Designing a minibinder against a Streptomycetaceae hydrolase

A tryptophan stands out on one of the helices of this target, an alpha/beta fold hydrolase from Streptomycetaceae. Beside it lie a mostly hydrophobic sheet and a strand whose backbone is available for pairing. Our binder is a 68-residue miniprotein. Every structure and every effect on binding described here comes from computer prediction, with nothing measured at the bench.

Target sequence: MPALHHLLTSDADIAFWDEGEGDAVLLVHGSFGADWFAPLAGLLPGLRVVRTHRAGYGRSRDRSGRLSVTGHTRHLAEVLGAQGIGQAHVVGHSTGGTHALQLAAAHPGIVRSMVLVEAALP

Starting binder sequence: MVIVAIDFPNSAKLYEILRKATEYFAKMKKREGYKQTEKEFEELLRKSKKFKKELEEKYGLKVFIVEV

In silico complex, binder last:
């Protein structure tokens, strides 16, 4: 059973799961279904799968009360850093795809590839 | 449903991830009663094709679009 982890940041308590070995994949949920990615995590054998609950969703808490898109994106980078992951593939759904794009833009080199599902595109 | 895949480095794992994600969200679409009007789908597809072209022209990135 994968263990639930928590990362306490300056402005949030971020719940995440980190399971498997190999190239890392980060799963970023959208505004609905914070756990929509949980079954997909089990369908990626041979990869190290990290999935989070964004601040204010599921088991994560938003301690600031007014997180921006930039704040949500920073939390993703912080989880990867805390887990020692320098590069990851990213799968983002809906608004999670927006955060995936911003992660690539704000942290050059951290994203190896992206799969954007129904994401709002610039 | 439109899925856009972007390969920043040359990555063999992208195709596996894309295939699994596509299969999963196709099933989620059916189970969740996910509804998208034809107009909404066509607009996102148009934006996705424009986005793909921009990434290819400006950055030389390999971009794939999958319709689900």

In the starting model, the binder's first strand runs alongside the target's, with V2, V4, I6 and F8 making backbone hydrogen bonds to target E118, L116, M114 and R112, respectively. The binder's first helix lies across the sheet and reaches the tryptophan, W36, through Y24, F25 and M28. Its second helix rests against target L101, E118, L121 and P122. Each round applies mutations to the incumbent, the best design so far, and is judged against it. Mutations always refer to the binder.

1. I17M/E32D is predicted to be strongly deleterious. Binder I17, on the first helix, packs against target V25, L47 and H89. Methionine keeps V25 and H89 but loses L47, so a flexible, unbranched chain may fill this hydrophobic patch less well. Position 32 only grazes target W36 as either acid. The visible change is at 17, though the shorter aspartate, a weaker helix former, could share the blame.

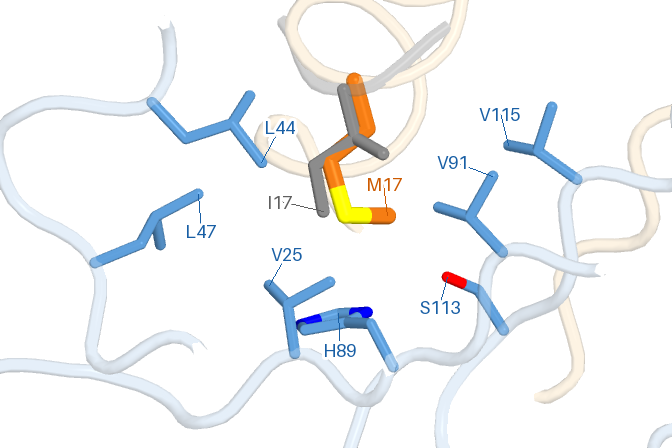
I17M among target V25, L47 and H89, with the old side chain in gray, the new one in orange and target residues in blue. Only one of the repeated predictions is pictured each time, with dashes for its possible hydrogen bonds; a bond that most other predictions lack is treated as absent in the text.

2. L14W/L44F gives a poorer predicted binder. Tryptophan at 14 sits on target S113 as leucine did, and phenylalanine at 44, on the second helix, still meets target E118. The larger rings find no new partners, while binder K13 loses target H89 and binder Y24 stops packing on W36. The extra bulk may nudge the first helix out of place. The starting design remains the incumbent.

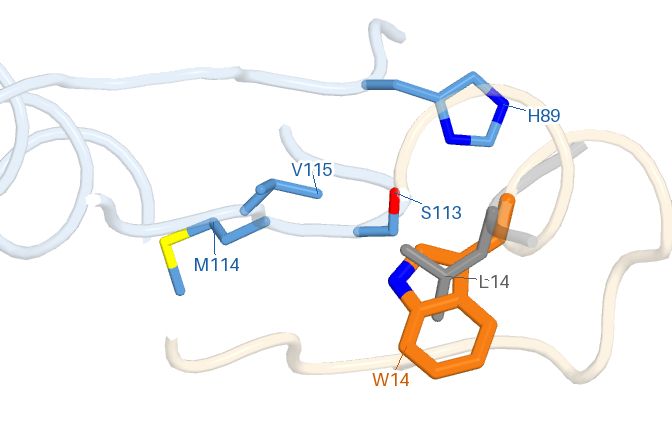
L14W near target H89, S113, M114 and V115.

3. For F8Y/L14F, the predicted effect is positive. In the loop after the binder's strand, tyrosine keeps the backbone hydrogen bond to target R112 and the packing along V111 through M114, but gives up A104. F14 lies on target S113, like the leucine before it, and binder K13 loses H89. These contacts do not explain the gain. A flat phenyl ring may cover the small serine more snugly, or the tyrosine hydroxyl may suit the edge of the interface. Both mutations go into the new incumbent.

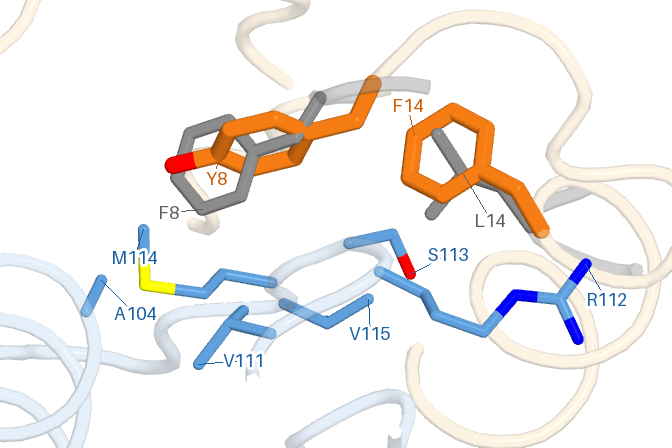
F8Y/L14F beside target A104 and the stretch from V111 to V115.

4. V4L/L44W is predicted to diminish binding. Leucine at 4 preserves the backbone bond to target L116 and adds packing on L116 and L121. Tryptophan at 44 stays on target E118 and gains a hydrogen bond to the backbone of A119. However, binder V2 loses a hydrogen bond to E118. Larger side chains may crowd the end of the paired strands, a reminder that added contacts need not improve a design.

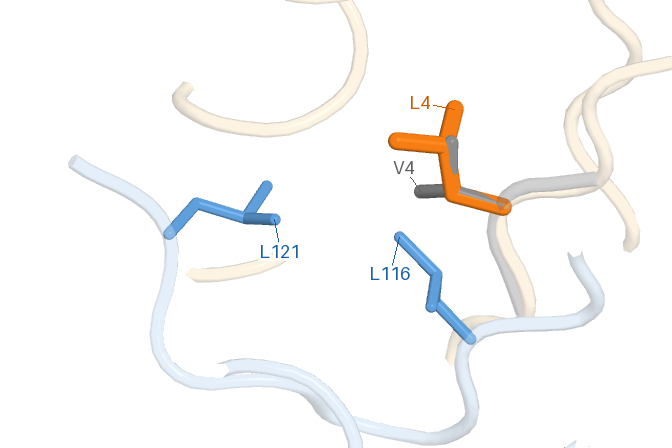
V4L with target L116 and L121.

5. The predicted effect of F14I/E32A is negative. Isoleucine still touches target S113, but it lacks the broad face of a ring, and its branching near the backbone is less comfortable in a helix. Binder E32 packs on target W36 in the incumbent, whereas alanine hardly reaches it. Either loss of surface could account for the result, and F14 and E32 both stay.

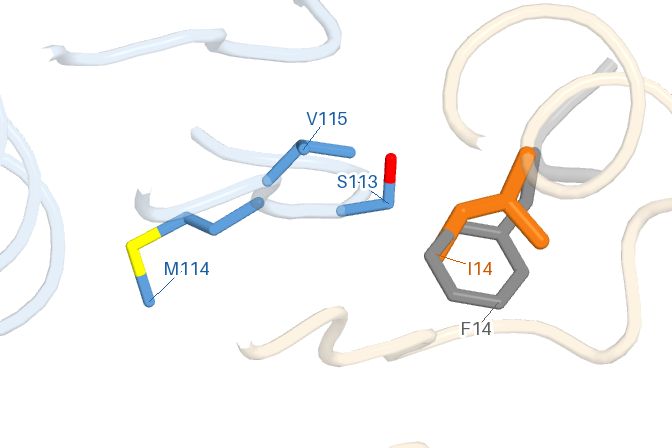
F14I next to target S113, M114 and V115.

6. E16Q/I17L is predicted to be neutral. Glutamine at 16 turns a glancing contact with target P45 into a hydrogen bond to its backbone. Leucine at 17 keeps target V25 and H89 and trades L47 for L44, V91 and V115. The patch seems to accept either branched hydrophobic residue, and losing L47 may be tolerable when other packing replaces it. With no clear gain, neither mutation is carried forward.

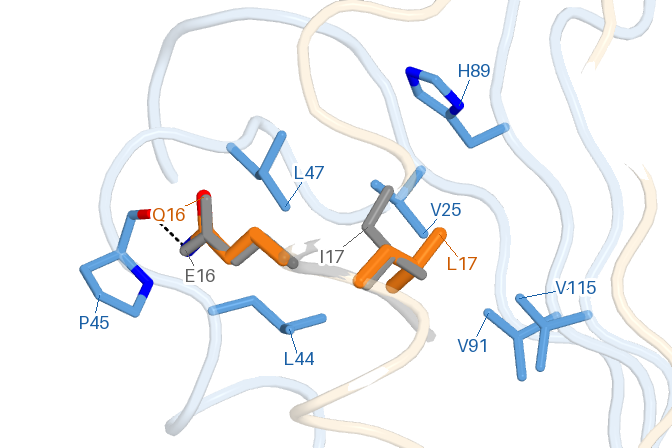
E16Q/I17L with target V25, L44, P45, L47, H89, V91 and V115.

7. V4E/A5S yields a much poorer predicted binder. The variant cannot be placed on the target with any confidence, so its contacts are unknown. In the incumbent, V4 pairs with target L116 in the middle of the strand, and A5 just brushes target M114 and V115. Glutamate would bring a charge into hydrophobic surroundings and remove a good strand former, while serine adds further polarity. Disrupted strand pairing is a plausible cause.

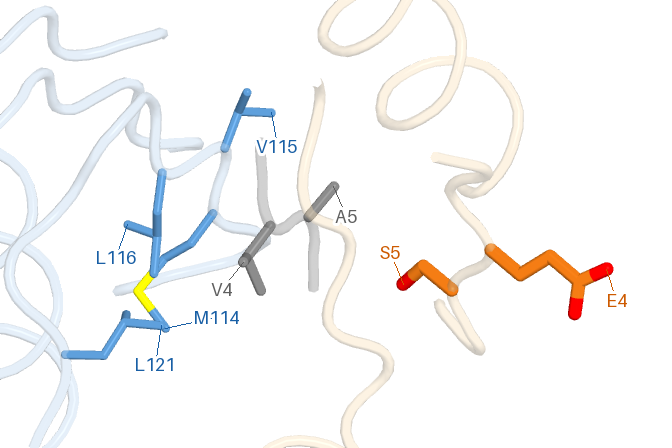
V4E/A5S laid onto the incumbent's pose, near target M114, V115, L116 and L121.

8. I6V/F25Y is predicted to be deleterious. Valine at 6 retains both the backbone bond and the packing with target M114. Tyrosine at 25 keeps the phenylalanine's neighbors, target W36, F37, H93 and V117, and adds a hydrogen bond to W36. Since no contact disappears, the cause is uncertain. Burying a hydroxyl may cost more than the new bond returns, or the smaller valine may leave the strand less tightly packed.

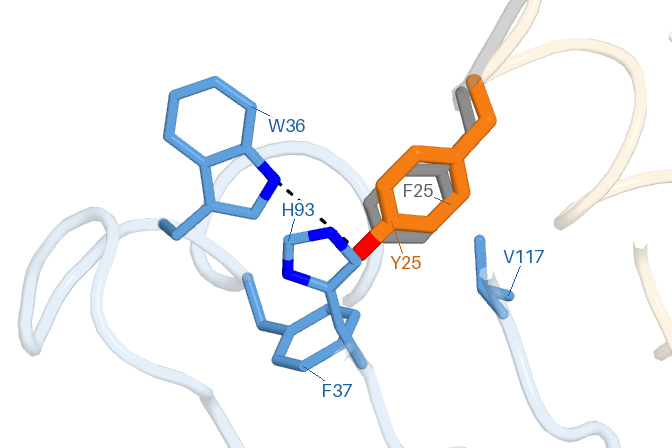
F25Y among target W36, F37, H93 and V117.

9. With M1V/I3L, the predicted effect is negative. The incumbent's M1 spans target V117 and E118, but the shorter valine reaches only E118. Leucine at 3 packs on target V117 much as isoleucine does, though it is less inclined to form a strand. Binder Y34 also loses its hydrogen bond to E118. Together, the mutations may loosen the tip of the binder's strand.

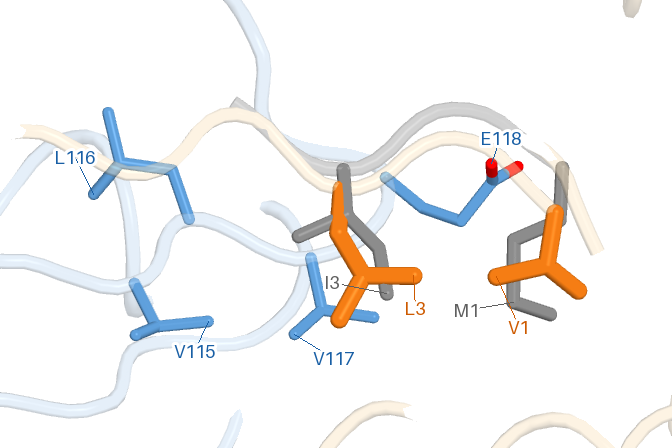
M1V/I3L along target V115, L116, V117 and E118.

10. K13Q/F51L leaves predicted binding about the same. Glutamine at 13 stays on target L47 and also touches D23. Leucine at 51, on the second helix, keeps target L101 and L121 but loses P122. Meanwhile, binder V4 and I6 pick up target L116, binder L44 picks up L121, and binder F25 slips off W36. The interface appears to settle around the smaller side chain, with gains offsetting losses. The incumbent stands.

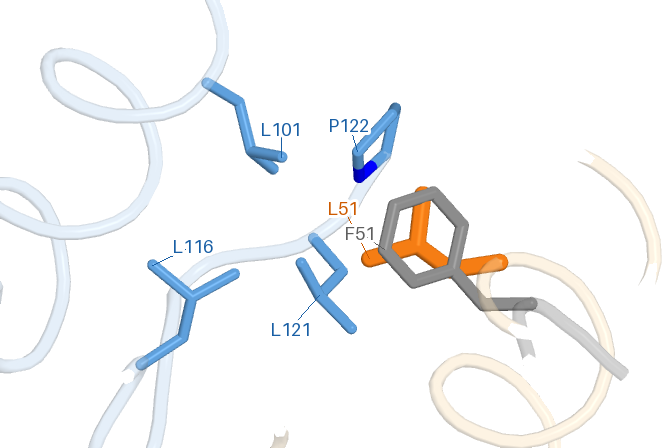
F51L with target L101, L116, L121 and P122.

11. S11N/Y34Q makes a poorer predicted binder. Loop position 11 has only faint contact with target H89 and R112, whether it holds serine or asparagine. In another loop, binder Y34 forms a hydrogen bond to target E118, while glutamine finds no lasting partner. That lost bond is the most visible cost, but asparagine could also alter the turn into the first helix.

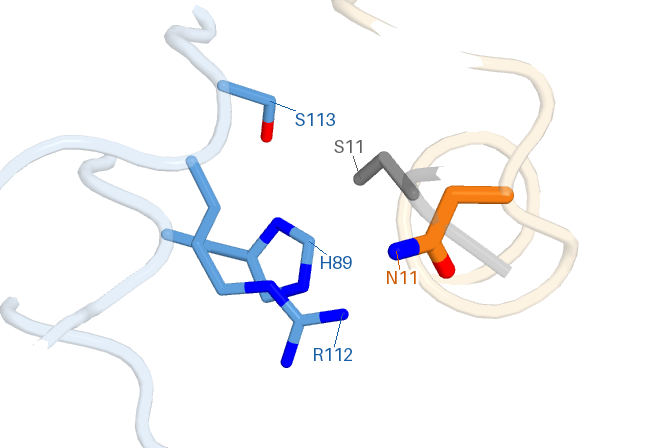
S11N near target H89, R112 and S113.

12. K13Y/I17T is predicted to diminish binding sharply. Tyrosine at 13 moves from target L47 to G46. Threonine at 17 touches target L44 and L47 but lets go of V25 and H89, and binder Y8 loses its packing on M114. Threonine is branched like isoleucine, yet smaller and polar, so it probably leaves the hydrophobic patch underfilled. The ring at 13 may add to the disturbance.

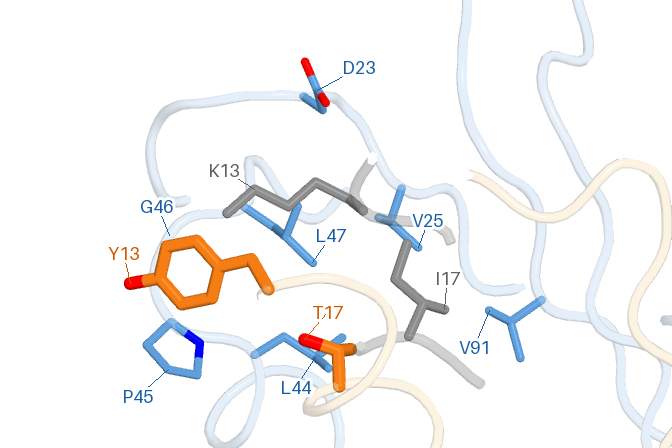
K13Y/I17T with target V25, L44, G46 and L47.

13. Y8I/S11N is predicted to be deleterious. Isoleucine preserves the backbone bond to target R112 but loses all of the tyrosine's packing along V111 through M114. Asparagine at 11 now rests on target H89, evidently without making up the difference. This suggests that position 8 needs the reach of an aromatic ring, with the caveat that S11N also appears in the unfavorable round 11.

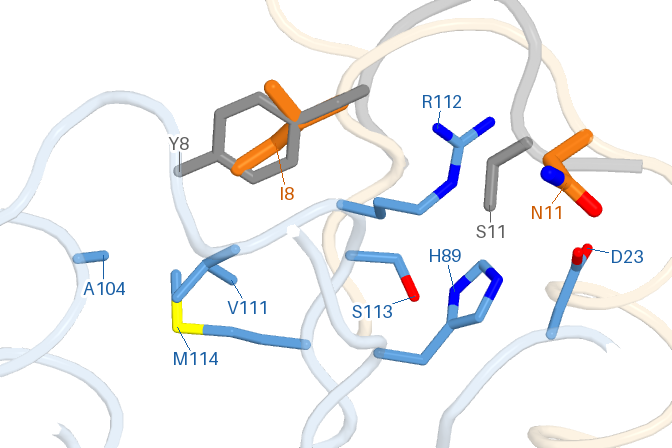
Y8I/S11N beside target H89, V111, R112, S113 and M114.

14. P9E/Q36T is predicted to boost binding. The incumbent's P9 has no stable contact with the target, whereas glutamate packs against target R112, forms a salt bridge with it and hydrogen bonds to Q87. An acid is a natural match for this polar rim. Threonine at 36 gives up the glutamine's hydrogen bond to target E118. Binder Y34 loses its bond there too, and F25 leaves W36, but binder K29 gains a salt bridge with E118. The new charge pairs probably outweigh the losses, although neither mutation is tested alone. This design becomes the incumbent.

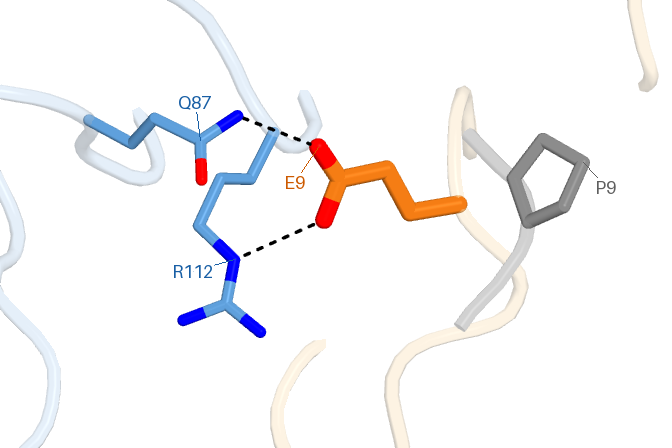
P9E with target Q87 and R112.

15. The predicted effect of S11E/I17R is strongly negative. Glutamate at 11 forms its own salt bridge with target R112. Arginine at 17 keeps target L47 but abandons V25 and H89, hydrogen bonding instead to the backbone of P45 and G46. Binder F14 shifts from S113 toward V25, H89 and V91, while binder K13 and K20 lose target L47 and L44, respectively. The charged side chain seems to turn away from the hydrophobic patch and unsettle the helix, though E11 may contribute as well.

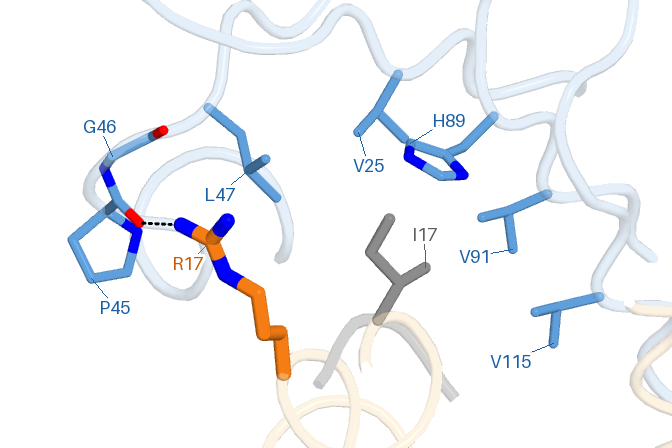
I17R with target V25, P45, G46, L47 and H89.

16. S11E/F14Y produces a far poorer predicted binder. E11 again pairs with target R112, but here it also lies close to the like charge of target D23. Tyrosine at 14 packs on target S113 as phenylalanine does, with no hydrogen bond seen for its hydroxyl. Charge repulsion, an unsatisfied polar group or both could be responsible. Neither mutation is kept.

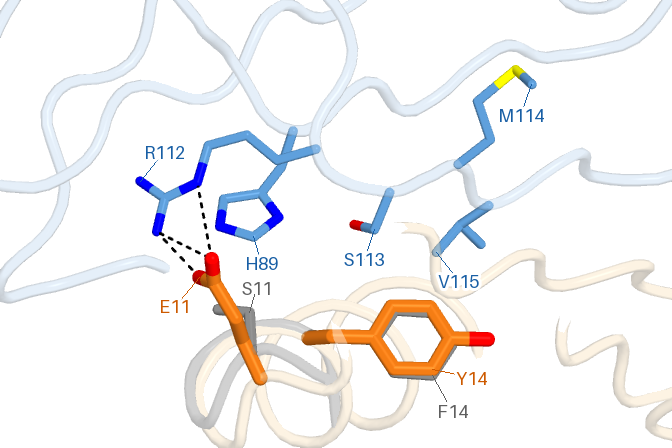
S11E/F14Y near target H89, R112, S113, M114 and V115.

The best design overall is the one from round 14, which carries F8Y/P9E/L14F/Q36T. It is a far better predicted binder than the start, and its interface is modelled with confidence.

Final binder sequence: MVIVAIDYENSAKFYEILRKATEYFAKMKKREGYKTTEKEFEELLRKSKKFKKELEEKYGLKVFIVEV

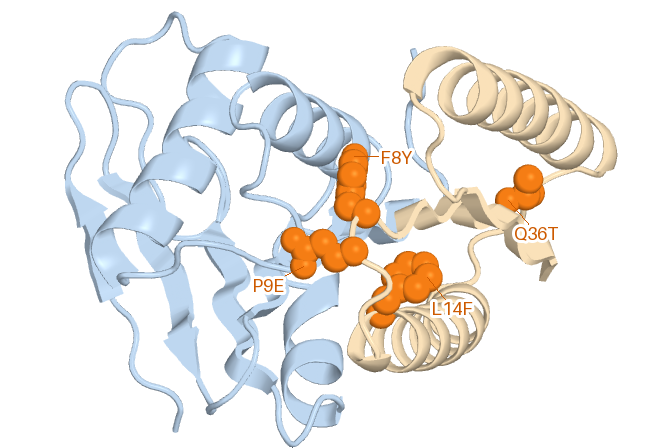
The final complex, with the target in pale blue, the binder in pale orange and the side chains that differ from the start as orange spheres.

So what does this target want? The predictions favor a hydrophobic strand that pairs with target R112 through E118, keeping binder M1, V2, I3, V4 and I6 and ending in an aromatic ring at 8. On the first helix, they favor phenylalanine at 14 over target S113, and isoleucine or leucine at 17 against V25 and H89. Binder Y24, F25 and M28 cover the area around target W36 and F37, although 24 and 28 are never varied. On the second helix, leucine is preferred at 44, and either phenylalanine or leucine serves at 51. Charges are favored at the rim, where binder E9 meets target R112 and binder K29 meets E118.

The predictions disfavor designs with polar or charged residues at 4 or 17, an added hydroxyl at 14 or 25, large rings at 44, or asparagine or glutamate at 11. Because the mutations all come in pairs, each single-position preference is an inference. The broader pattern is that a new hydrogen bond or salt bridge looks most useful when the strand pairing and hydrophobic packing stay largely intact.